# An antibody Fv against a cytoplasmic protein from Eubacteriales

The starting design is an antibody Fv that lays its long CDR-H3 across the strands and loops of a cytoplasmic protein from Eubacteriales.

Target sequence: MKIKDLLPIGSIVRLQNGQKRLMITGVLQSKEDELDKQYDYLGILYPEGHIGGDFQYLFNHEDIDEIVFRGYEDQERQVFLNKLVGLYHQ

Starting design: VH: EVQLLESGGGLVQPGGSLRLSCAASGFIFDVLAMSWVRQAPGKGLEWVSTISYDGSNTYDAESVKGRFTISRDNSKNTLYLQMNSLRAEDTAVYYCAKGSDVPGAVRLSAKDDPWGQGTLVTVSS VL: QSALTQPRSVSGSPGQSVTISCTGTRSDISNYASLSWYQQHPGKAPKVIIYDASHRPSGVPDRFSGSKSGNTASLTISGLQAEDEADYYCSAYERGKWLFGGGTKVTVL

Co-folded model of the target and the binder:
């Protein structure tokens, strides 16, 4: 997965074999107890939002079946993506 | 504290009916799929049926299809299993358990996902 | 017949490690299945000890570890203790369907 191809935060997606939609709230995330494994996205339930730690989900772009809504993009976001490319050499 | 409390089990004759209930508390019920899983005496765990978070989809094991109907009332945080045309092989402890409508994703953090203590259904003449 | 294959029993002495395999078809243990392991003591409800293939819920000792390779999930219990004597079930959850292994009895010698 190239960093330039990451979905913007605020995107609403549905995963393979899932029915509940998620909103993407973070990118390039790891669990505390598994720091050597990185996931493309962190998401929360749509439309409920942040309703507790048990409802925050890590997943990868290939897990997405449907992009329901592509989040907001602007130049500020592009600057952020360029910083990520430098940090992760992607 | 997450709690799941099954009820409605009992002794019933073959061909009879029972309705099981599962009262849920301590979590947000209507964002999760819910399942029934059973265990015959001395046997392993067997999935019975699943219902999506909003009730729009149900999934039944082949062994119970057409005889059992899973349902939910999200306003009462309650899961149900209507069991008809009961057979001796349906004798088991019935558990309700949380499912997922976000399969394949990894939870960032999780507390224990407890099951209930189950309710015994005995189908015997 | 269970859809996931586990050995019927395994045993070990206190302090040793035991490993329980759980093997399915490609569709049973796919990249999209949620893999879990359950511990069940006699007369008790099952308790989840591994979720999402390799993660422990809070309160589960770190001597329990899970992994997945291909169509096989594995549960390892290191530093085996008497209270680990129980039945262990693997499961795969996908598309509302929940597949269980036949269970493995762990005996502590």
């Amino acid at each position: 997965m190239k960093i330039k191809d990451l979905l913007p935060i605020g995107s609403i997606v549905r995963l393979q074999n899932g029915q509940k939609r998620l909103m993407i709230t973070g990118v390039l995330q790891s669990k505390e107890d598994e720091l050597d494994k990185q996931y493309d996205y962190l998401g929360i339930l749509y439309p409920e939002g942040h309703i507790g730690g048990d409802f925050q989900y890590l997943f990868n772009h290939e897990d997405i079946d449907e992009i329901v809504f592509r989040g907001y993009e602007d130049q500020e976001r592009q600057v952020f993506l360029n910083k990520l490319v430098g940090l992760y050499h992607q | 504290e997450v709690q799941l409390l099954e009820s409605g089990g009992g002794l019933v004759q073959p061909g009879g009916s029972l309705r099981l209930s599962c009262a849920a508390s301590g979590f947000i019920f209507d964002v999760l799929a819910m399942s029934w899983v059973r265990q015959a005496p001395g046997k392993g765990l067997e999935w019975v049926s699943t219902i999506s978070y909003d009730g729009s989809n149900t999934y039944d094991a082949e062994s119970v299809k057409g005889r059992f109907t899973i349902s939910r009332d999200n306003s009462k945080n309650t899961l149900y299993l209507q069991m008809n045309s009961l057979r001796a092989e349906d004798t088991a402890v019935y558990y309700c358990a949380k499912g997922s409508d976000v399969p394949g994703a990894v939870r960032l953090s999780a507390k224990d996902d407890p099951w209930g203590q189950g309710t015994l259904v005995t189908v015997s003449s | 017949q269970s859809a996931l294959t586990q050995p019927r029993s395994v045993s070990g002495s206190p302090g040793q490690s035991v490993t329980i395999s759980c093997t399915g078809t490609r569709s049973d243990i796919s990249n999209y299945a949620s893999l879990s392991w359950y511990q069940q003591h006699p007369g008790k409800a099952p308790k989840v000890i591994i979720y999402d293939a390799s993660h422990r819920p809070s309160g589960v000792p770190d001597r329990f570890s899970g992994s997945k390779s291909g169509n096989t999930a594995s549960l390892t219990i290191s530093g085996l203790q008497a209270e680990d004597e129980a039945d262990y079930y693997c499961s795969a959850y996908e598309r509302g369907k929940w597949l269980f292994g036949g269970g493995t009895k762990v005996t502590v010698l």

All structures and binding effects described here come from computational prediction, and none from a laboratory test. Numbering runs sequentially along each chain. Binder residues are marked VH or VL, and unmarked residues belong to the target.

In CDR-H3, VH V106 and VH L108 pair backbone to backbone with L58 and Q56, while VH V102, VH A105 and VH R107 gather around Y57. In CDR-H1, VH V31 rests against L45, E48, I51 and F55. CDR-H2 and CDR-L3 flank the target's Q16–K20 loop, and CDR-L2 faces K31 and E34.

## The rim of the interface

Step 1. After VH I28Y, VH Y53W and VH K111T, the predicted affinity is higher. The tyrosine keeps the CDR-H1 contact with I51, and the broader tryptophan ring in CDR-H2 covers Q19 as well as K20. In CDR-H3, the lysine bonded to D54 through its backbone, whereas threonine lies against D54 and hydrogen-bonds through its side chain. Any of these may contribute, and all three enter the running best.

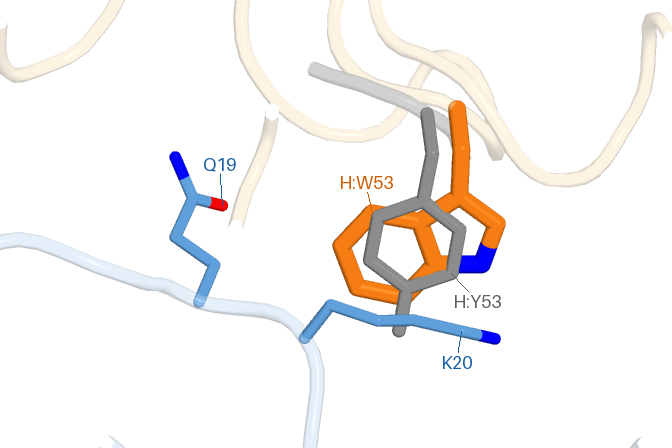
VH Y53W beside target Q19 and K20, with the old side chain gray, the new one orange and target residues blue. Each close-up shows one of several predicted models, with close polar atoms joined by dashes; the text goes by what most predictions agree on, which may be fewer bonds.

Step 2. Given VL S34G and VL R95K, the variant is expected to roughly equal the running best. VL 34, in CDR-L1, stays off the target. In CDR-L3, lysine only grazes N17, which arginine hydrogen-bonded, and VL E94 loses its bond to N17 too. These exposed bonds seem to add little. Neither replacement is kept.

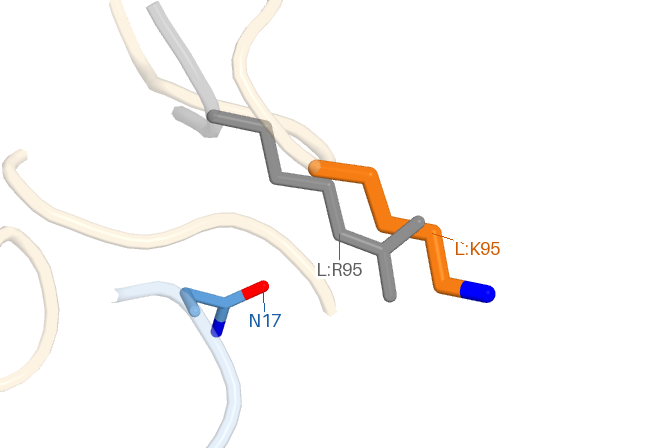
VL R95K beside target N17.

Step 3. After VH Y28M and VL H55R, the binder is modelled to hold the target more loosely. Methionine still meets I51, though without a rigid ring. The CDR-L2 histidine lay against K31 and E34; arginine forms a salt bridge with E34 but brings positive charge near K31, which may offset it. The pair is dropped.

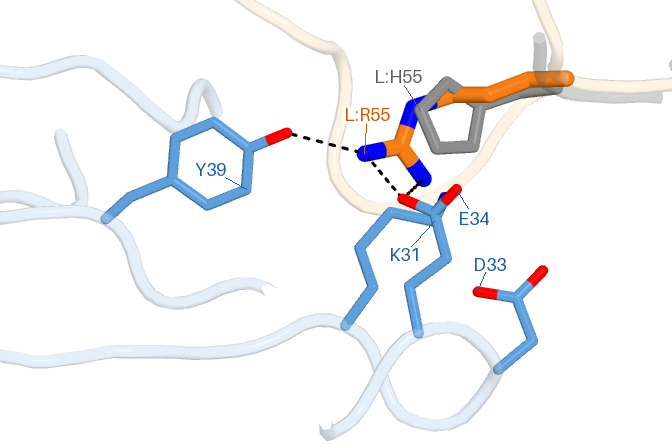
VL H55R among target K31, D33, E34 and Y39.

## CDR-H3 along the Q56–L58 stretch

Step 4. With VH Y28L and VH R107P, predicted engagement of the target wanes. Leucine touches F55 as well as I51, but proline gives up the arginine's contact with Y57 and constrains the backbone between the paired loop residues. Hydrogen bonds from VH T111 to D54 and from CDR-L3 to N17 also disappear. The running best stands.

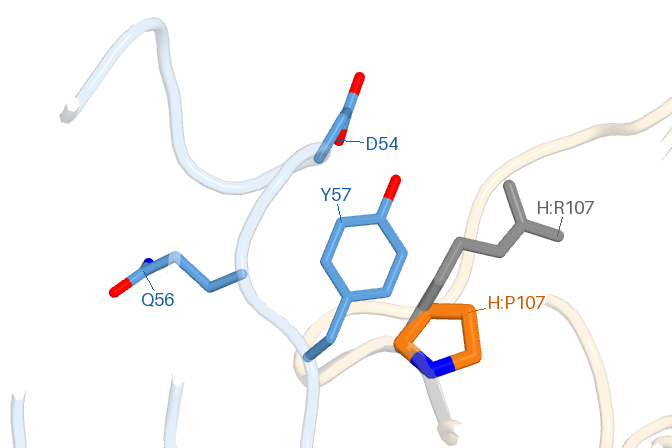
VH R107P near target D54, Q56 and Y57.

Step 5. Introduced into the running best, VH L32D, VH S52L and VH R107K produce a predicted loss in binding. Lysine preserves the arginine's contacts, and leucine in CDR-H2 meets Q19 more fully than serine did. A likelier cost is VH D32, which swaps a hydrophobic contact with F55 for a charge that scarcely reaches the ring. The VH T111 bond to D54 is also lost. None is retained.

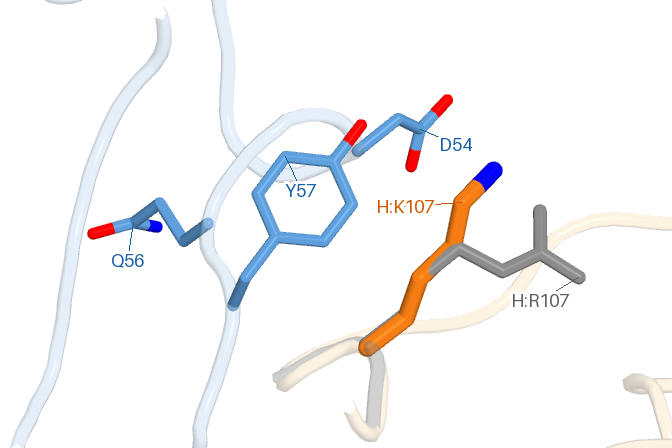
VH R107K near target D54, Q56 and Y57.

Step 6. VH L108W, VH T111E and VL Y32S make little difference to predicted complex formation. Tryptophan keeps the pairing with Q56 and the contact with L58, but trades side-chain contacts with K31 and L42 for S30. Glutamate sets its charge beside D54, while new backbone bonds form to G53 and D54. The CDR-L1 serine bonds to N17 where tyrosine touched Q16. Gains and losses may cancel, and the running best is unchanged.

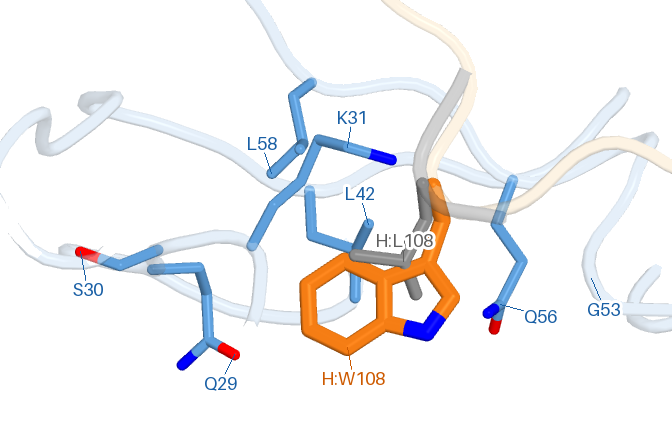
VH L108W among target S30, K31, L42, Q56 and L58.

## The tip of CDR-H3 and its neighbours

Step 7. After VH G104A, VL R95K and VL G96N, the computed affinity is higher. Alanine reaches L15, which glycine did not, and may stiffen the loop. Lysine keeps contact with N17 without the arginine's hydrogen bond, and asparagine brushes the same residue. VL D52 gains a salt bridge with K31 as CDR-H3 loses its backbone bonds there. VL R95K also featured in the neutral step 2, so its partners are the likelier contributors. All three are carried forward.

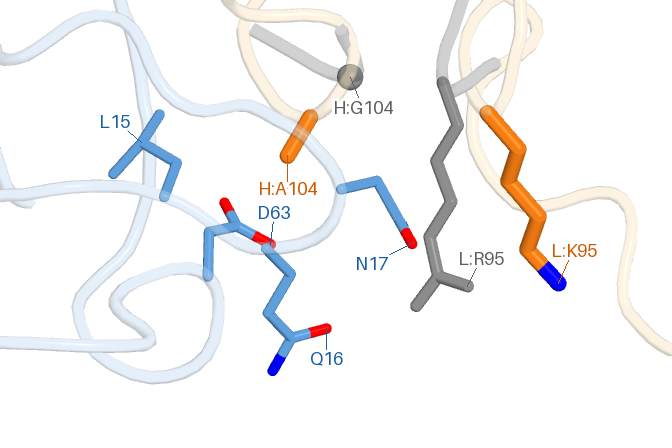
VH G104A and VL R95K near target L15, Q16, N17 and D63.

Step 8. Given VH L32M, VH A105F and VH S109Q, the variant is expected to fall far short of the running best. Methionine keeps F55, and glutamine gains a backbone bond with D54. Phenylalanine, however, leaves the alanine's place against Y57 for L15 and D63, while VH A104 loses L15 and VH L108 loses L58. The ring may be too bulky for the loop's seating. The set is discarded.

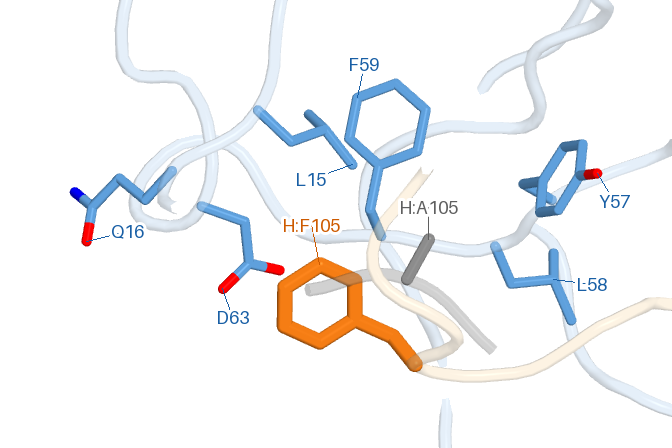
VH A105F among target L15, Y57, F59 and D63.

Step 9. After VH D101T and VH A104G, the binder is predicted to hold on far more loosely. Threonine leans on K20, which aspartate only skimmed, but removes a negative charge near that lysine. Glycine gives up L15 and adds flexibility, and the VL D52 salt bridge with K31 disappears. These changes do not clearly account for so large a fall. Both replacements are left behind.

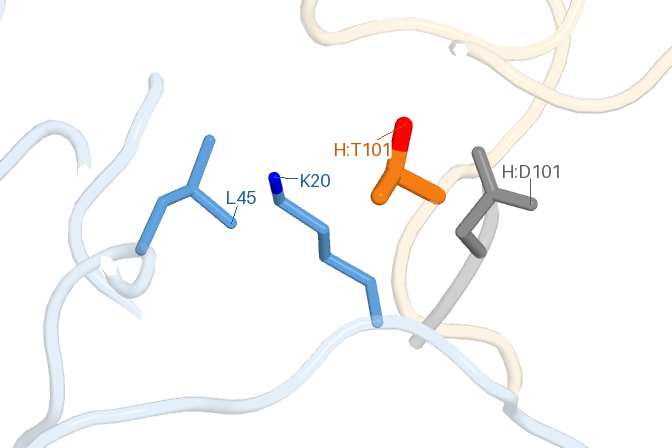
VH D101T near target K20 and L45.

Step 10. With VH P103L, VH R107F and VH L108F, predicted engagement drops sharply. The original residues met N17, Y57 and the L42/Q56/L58 surface, respectively. The variant cannot be placed reliably, so its contacts are unknown. Removing proline while adding two aromatic rings could disturb the loop's shape. The running best remains.

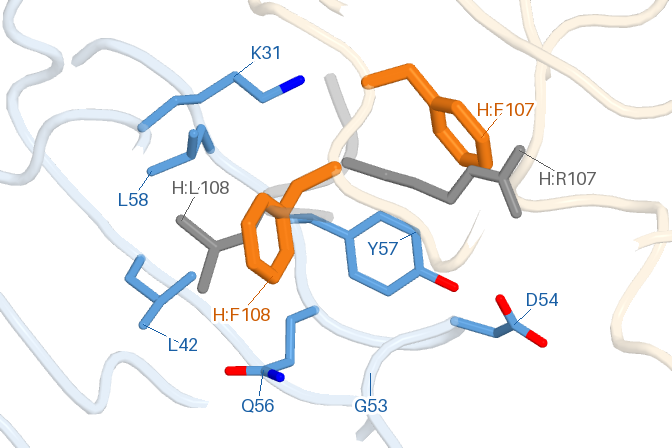
VH L108F and VH R107F with target L42, Q56, Y57 and L58.

Step 11. Introduced together, VH A104R, VH V106K and VH T111S produce essentially no net change in predicted binding. Arginine keeps L15 and adds a hydrogen bond to Q16 and a salt bridge with D63. Lysine preserves the backbone pairing with L58 and bonds to Y39, but loses valine's side-chain contact with L58 and approaches the positive K37. Serine hydrogen-bonds to D54. The polar gains may just pay for these costs, and nothing is adopted.

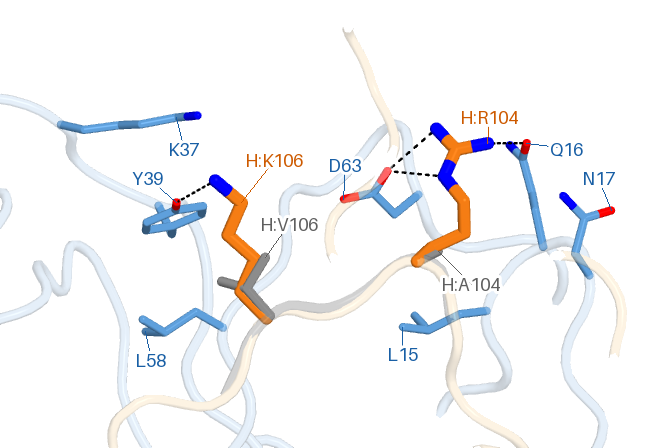
VH V106K and VH A104R near target Q16, K37, Y39, L58 and D63.

Step 12. VH V102L, VH P103R and VH A104L bring a large loss in predicted complex formation. The binder settles differently on the target. VH 102 leaves K20, L22 and Y57, VH 103 leaves N17, and VH 104 exchanges L15 for a glancing touch on L58. The tip probably cannot accommodate all this bulk together with the loss of proline. The set is dropped.

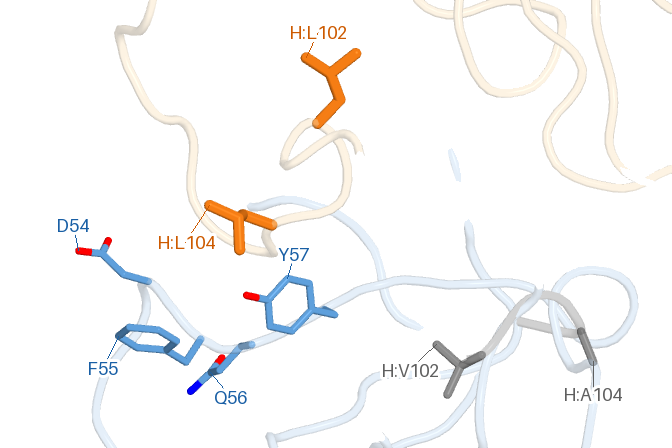
VH V102L and VH A104L with target D54 to Y57, the earlier binder superimposed on the variant's model.

Step 13. After VH A105R and VH S109D, the predicted affinity is lower. Aspartate meets G53 more closely than serine did. Arginine forms a salt bridge with D63 but abandons Y57, as phenylalanine did, and VH L108 loses L42. This again suggests that VH 105 should be small, although VH 109 changes in both steps. Neither is kept.

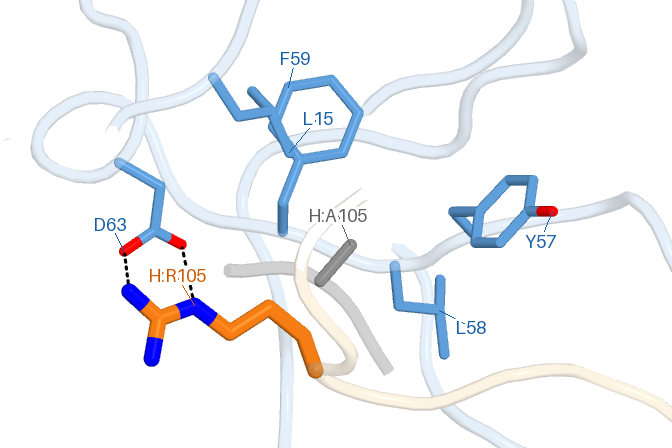
VH A105R among target L15, Y57, F59 and D63.

## Supporting positions and the VL edge

Step 14. Given VH S100T and VL E94D, the variant is expected to surpass the running best. Neither position, in CDR-H3 and CDR-L3 respectively, holds a lasting contact with the target before or after. VL N96 settles against N17, while VH A104 eases off L15. The contacts do not explain the gain, which may reflect loop conformation. Both join the running best.

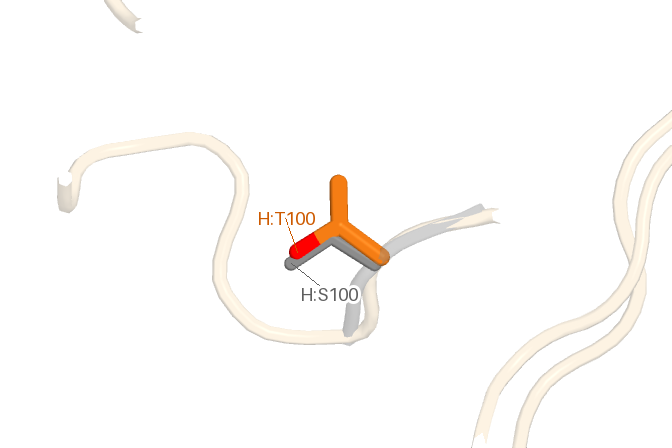
VH S100T, with no target residue near enough to be drawn.

Step 15. After VH V31Y, VH P103L and VL D52R, the modelled hold on the target is far looser. No dependable placement emerges. Tyrosine may crowd valine's site among L45, E48, I51 and F55, and arginine reverses the charge that paired with K31. The proline against N17 is also gone, as in step 10. The running best stands.

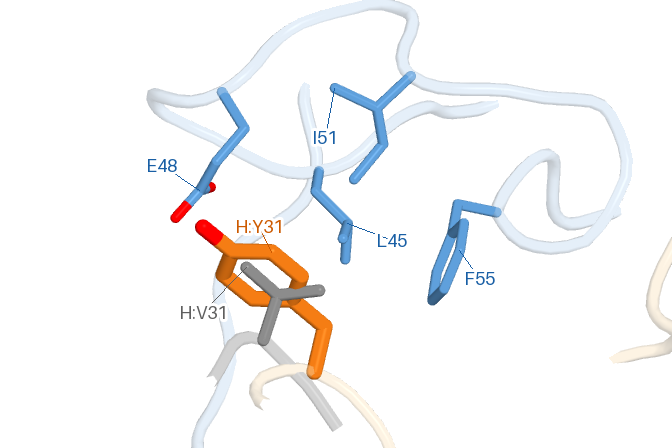
VH V31Y with target L45, E48, I51 and F55.

Step 16. With VH A104G, VH V106R and VL W98R, predicted engagement falls steeply. Glycine replaces an alanine that only brushed the target. VH R106 behaves like the lysine of step 11, bonding to Y39 near K37 and losing side-chain contact with L58, so these contacts hardly explain the fall. VL 98 stays off the target, but its tryptophan may support the Fv's own loops. None is retained.

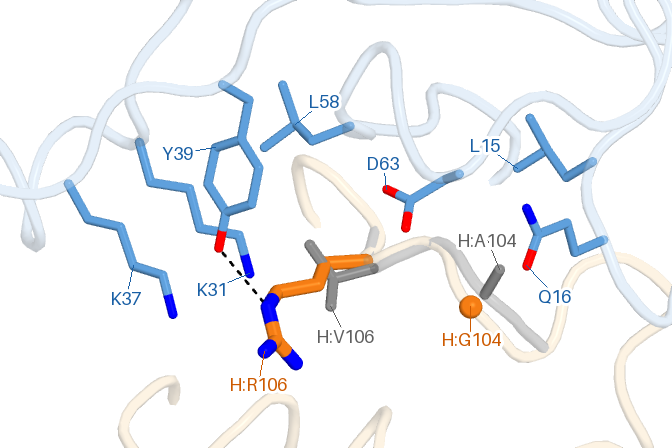
VH V106R and VH A104G near target L15, K37, Y39, L58 and D63.

Step 17. Introduced into the running best, VH A104H, VH T111E and VL Y51E produce a predicted loss in binding. Histidine reaches Q16 and D63 and bonds to N17, while framework position VL 51 still only grazes K31. VH E111 forfeits threonine's hydrogen bond and sets negative charge beside D54. That is a plausible cost, though step 6 absorbs it in other company. The set is discarded.

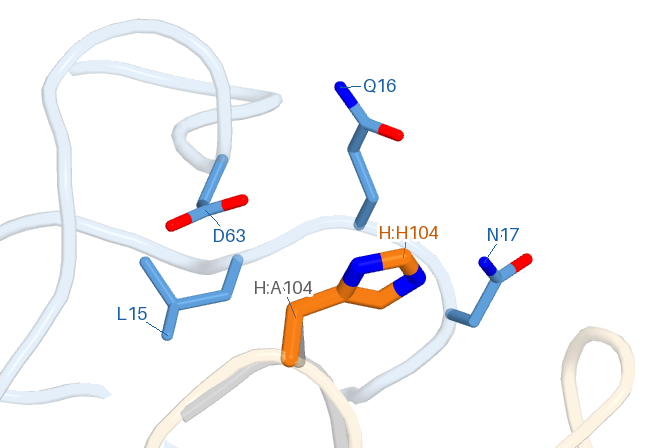
VH A104H among target L15, Q16, N17 and D63.

Step 18. VH D101N, VL Y51R and VL D52E leave predicted complex formation about the same. Asparagine keeps K20, so a charge at VH 101 seems dispensable. Both VL positions withdraw from the target, giving up the K31 salt bridge and a hydrogen bond to Y39, but also a repulsion near E34. VH V102 and VH A104 gain contact with L15, which may compensate. The running best is unchanged.

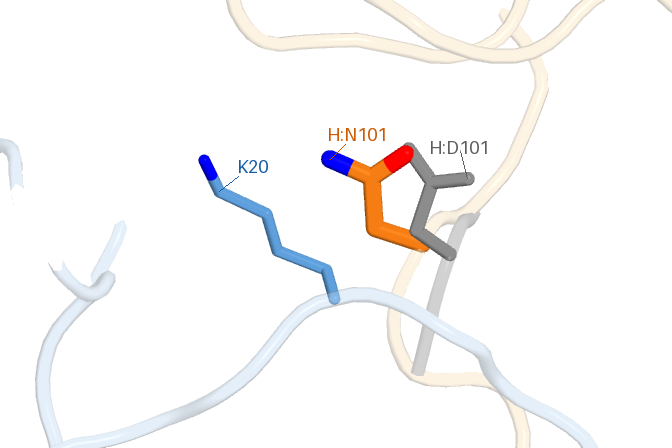
VH D101N beside target K20.

## The interface as a whole

The best design overall comes from step 14. It carries VH I28Y, Y53W, S100T, G104A and K111T, with VL E94D, R95K and G96N. It is predicted to bind far better than the start, with a confidently modelled interface.

Final design: VH: EVQLLESGGGLVQPGGSLRLSCAASGFYFDVLAMSWVRQAPGKGLEWVSTISWDGSNTYDAESVKGRFTISRDNSKNTLYLQMNSLRAEDTAVYYCAKGTDVPAAVRLSATDDPWGQGTLVTVSS VL: QSALTQPRSVSGSPGQSVTISCTGTRSDISNYASLSWYQQHPGKAPKVIIYDASHRPSGVPDRFSGSKSGNTASLTISGLQAEDEADYYCSAYDKNKWLFGGGTKVTVL

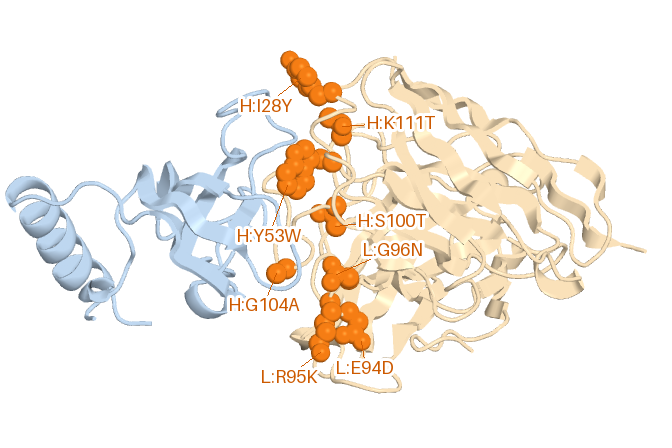
The final complex, with the target pale blue, the binder pale orange and side chains that differ from the start as orange spheres.

Because every step combines replacements, preferences at single positions are inferences. The predictions favor a CDR-H3 that pairs its backbone with Q56 and L58, with hydrophobic side chains at VH 106 and VH 108 covering Y39, L42 and L58. They favor a compact tip of VH V102, VH P103 and VH A105, with VH R107 also against Y57. VH 104 tolerates arginine in one combination, but both returns to glycine accompany large predicted losses.

Around this core, the predictions favor aromatic rings at VH 28 and VH 53, hydrophobic VH V31 and VH L32 against F55, and a small hydroxyl side chain at VH 111 facing D54. Individual polar bonds from VL to N17 and K31 appear negotiable.

The changes to avoid, on these predictions, are replacing VH P103, enlarging VH A105, crowding the loop tip and placing charge against F55. A new salt bridge is no assurance of better predicted binding, especially when it costs a nonpolar contact or brings like charges together.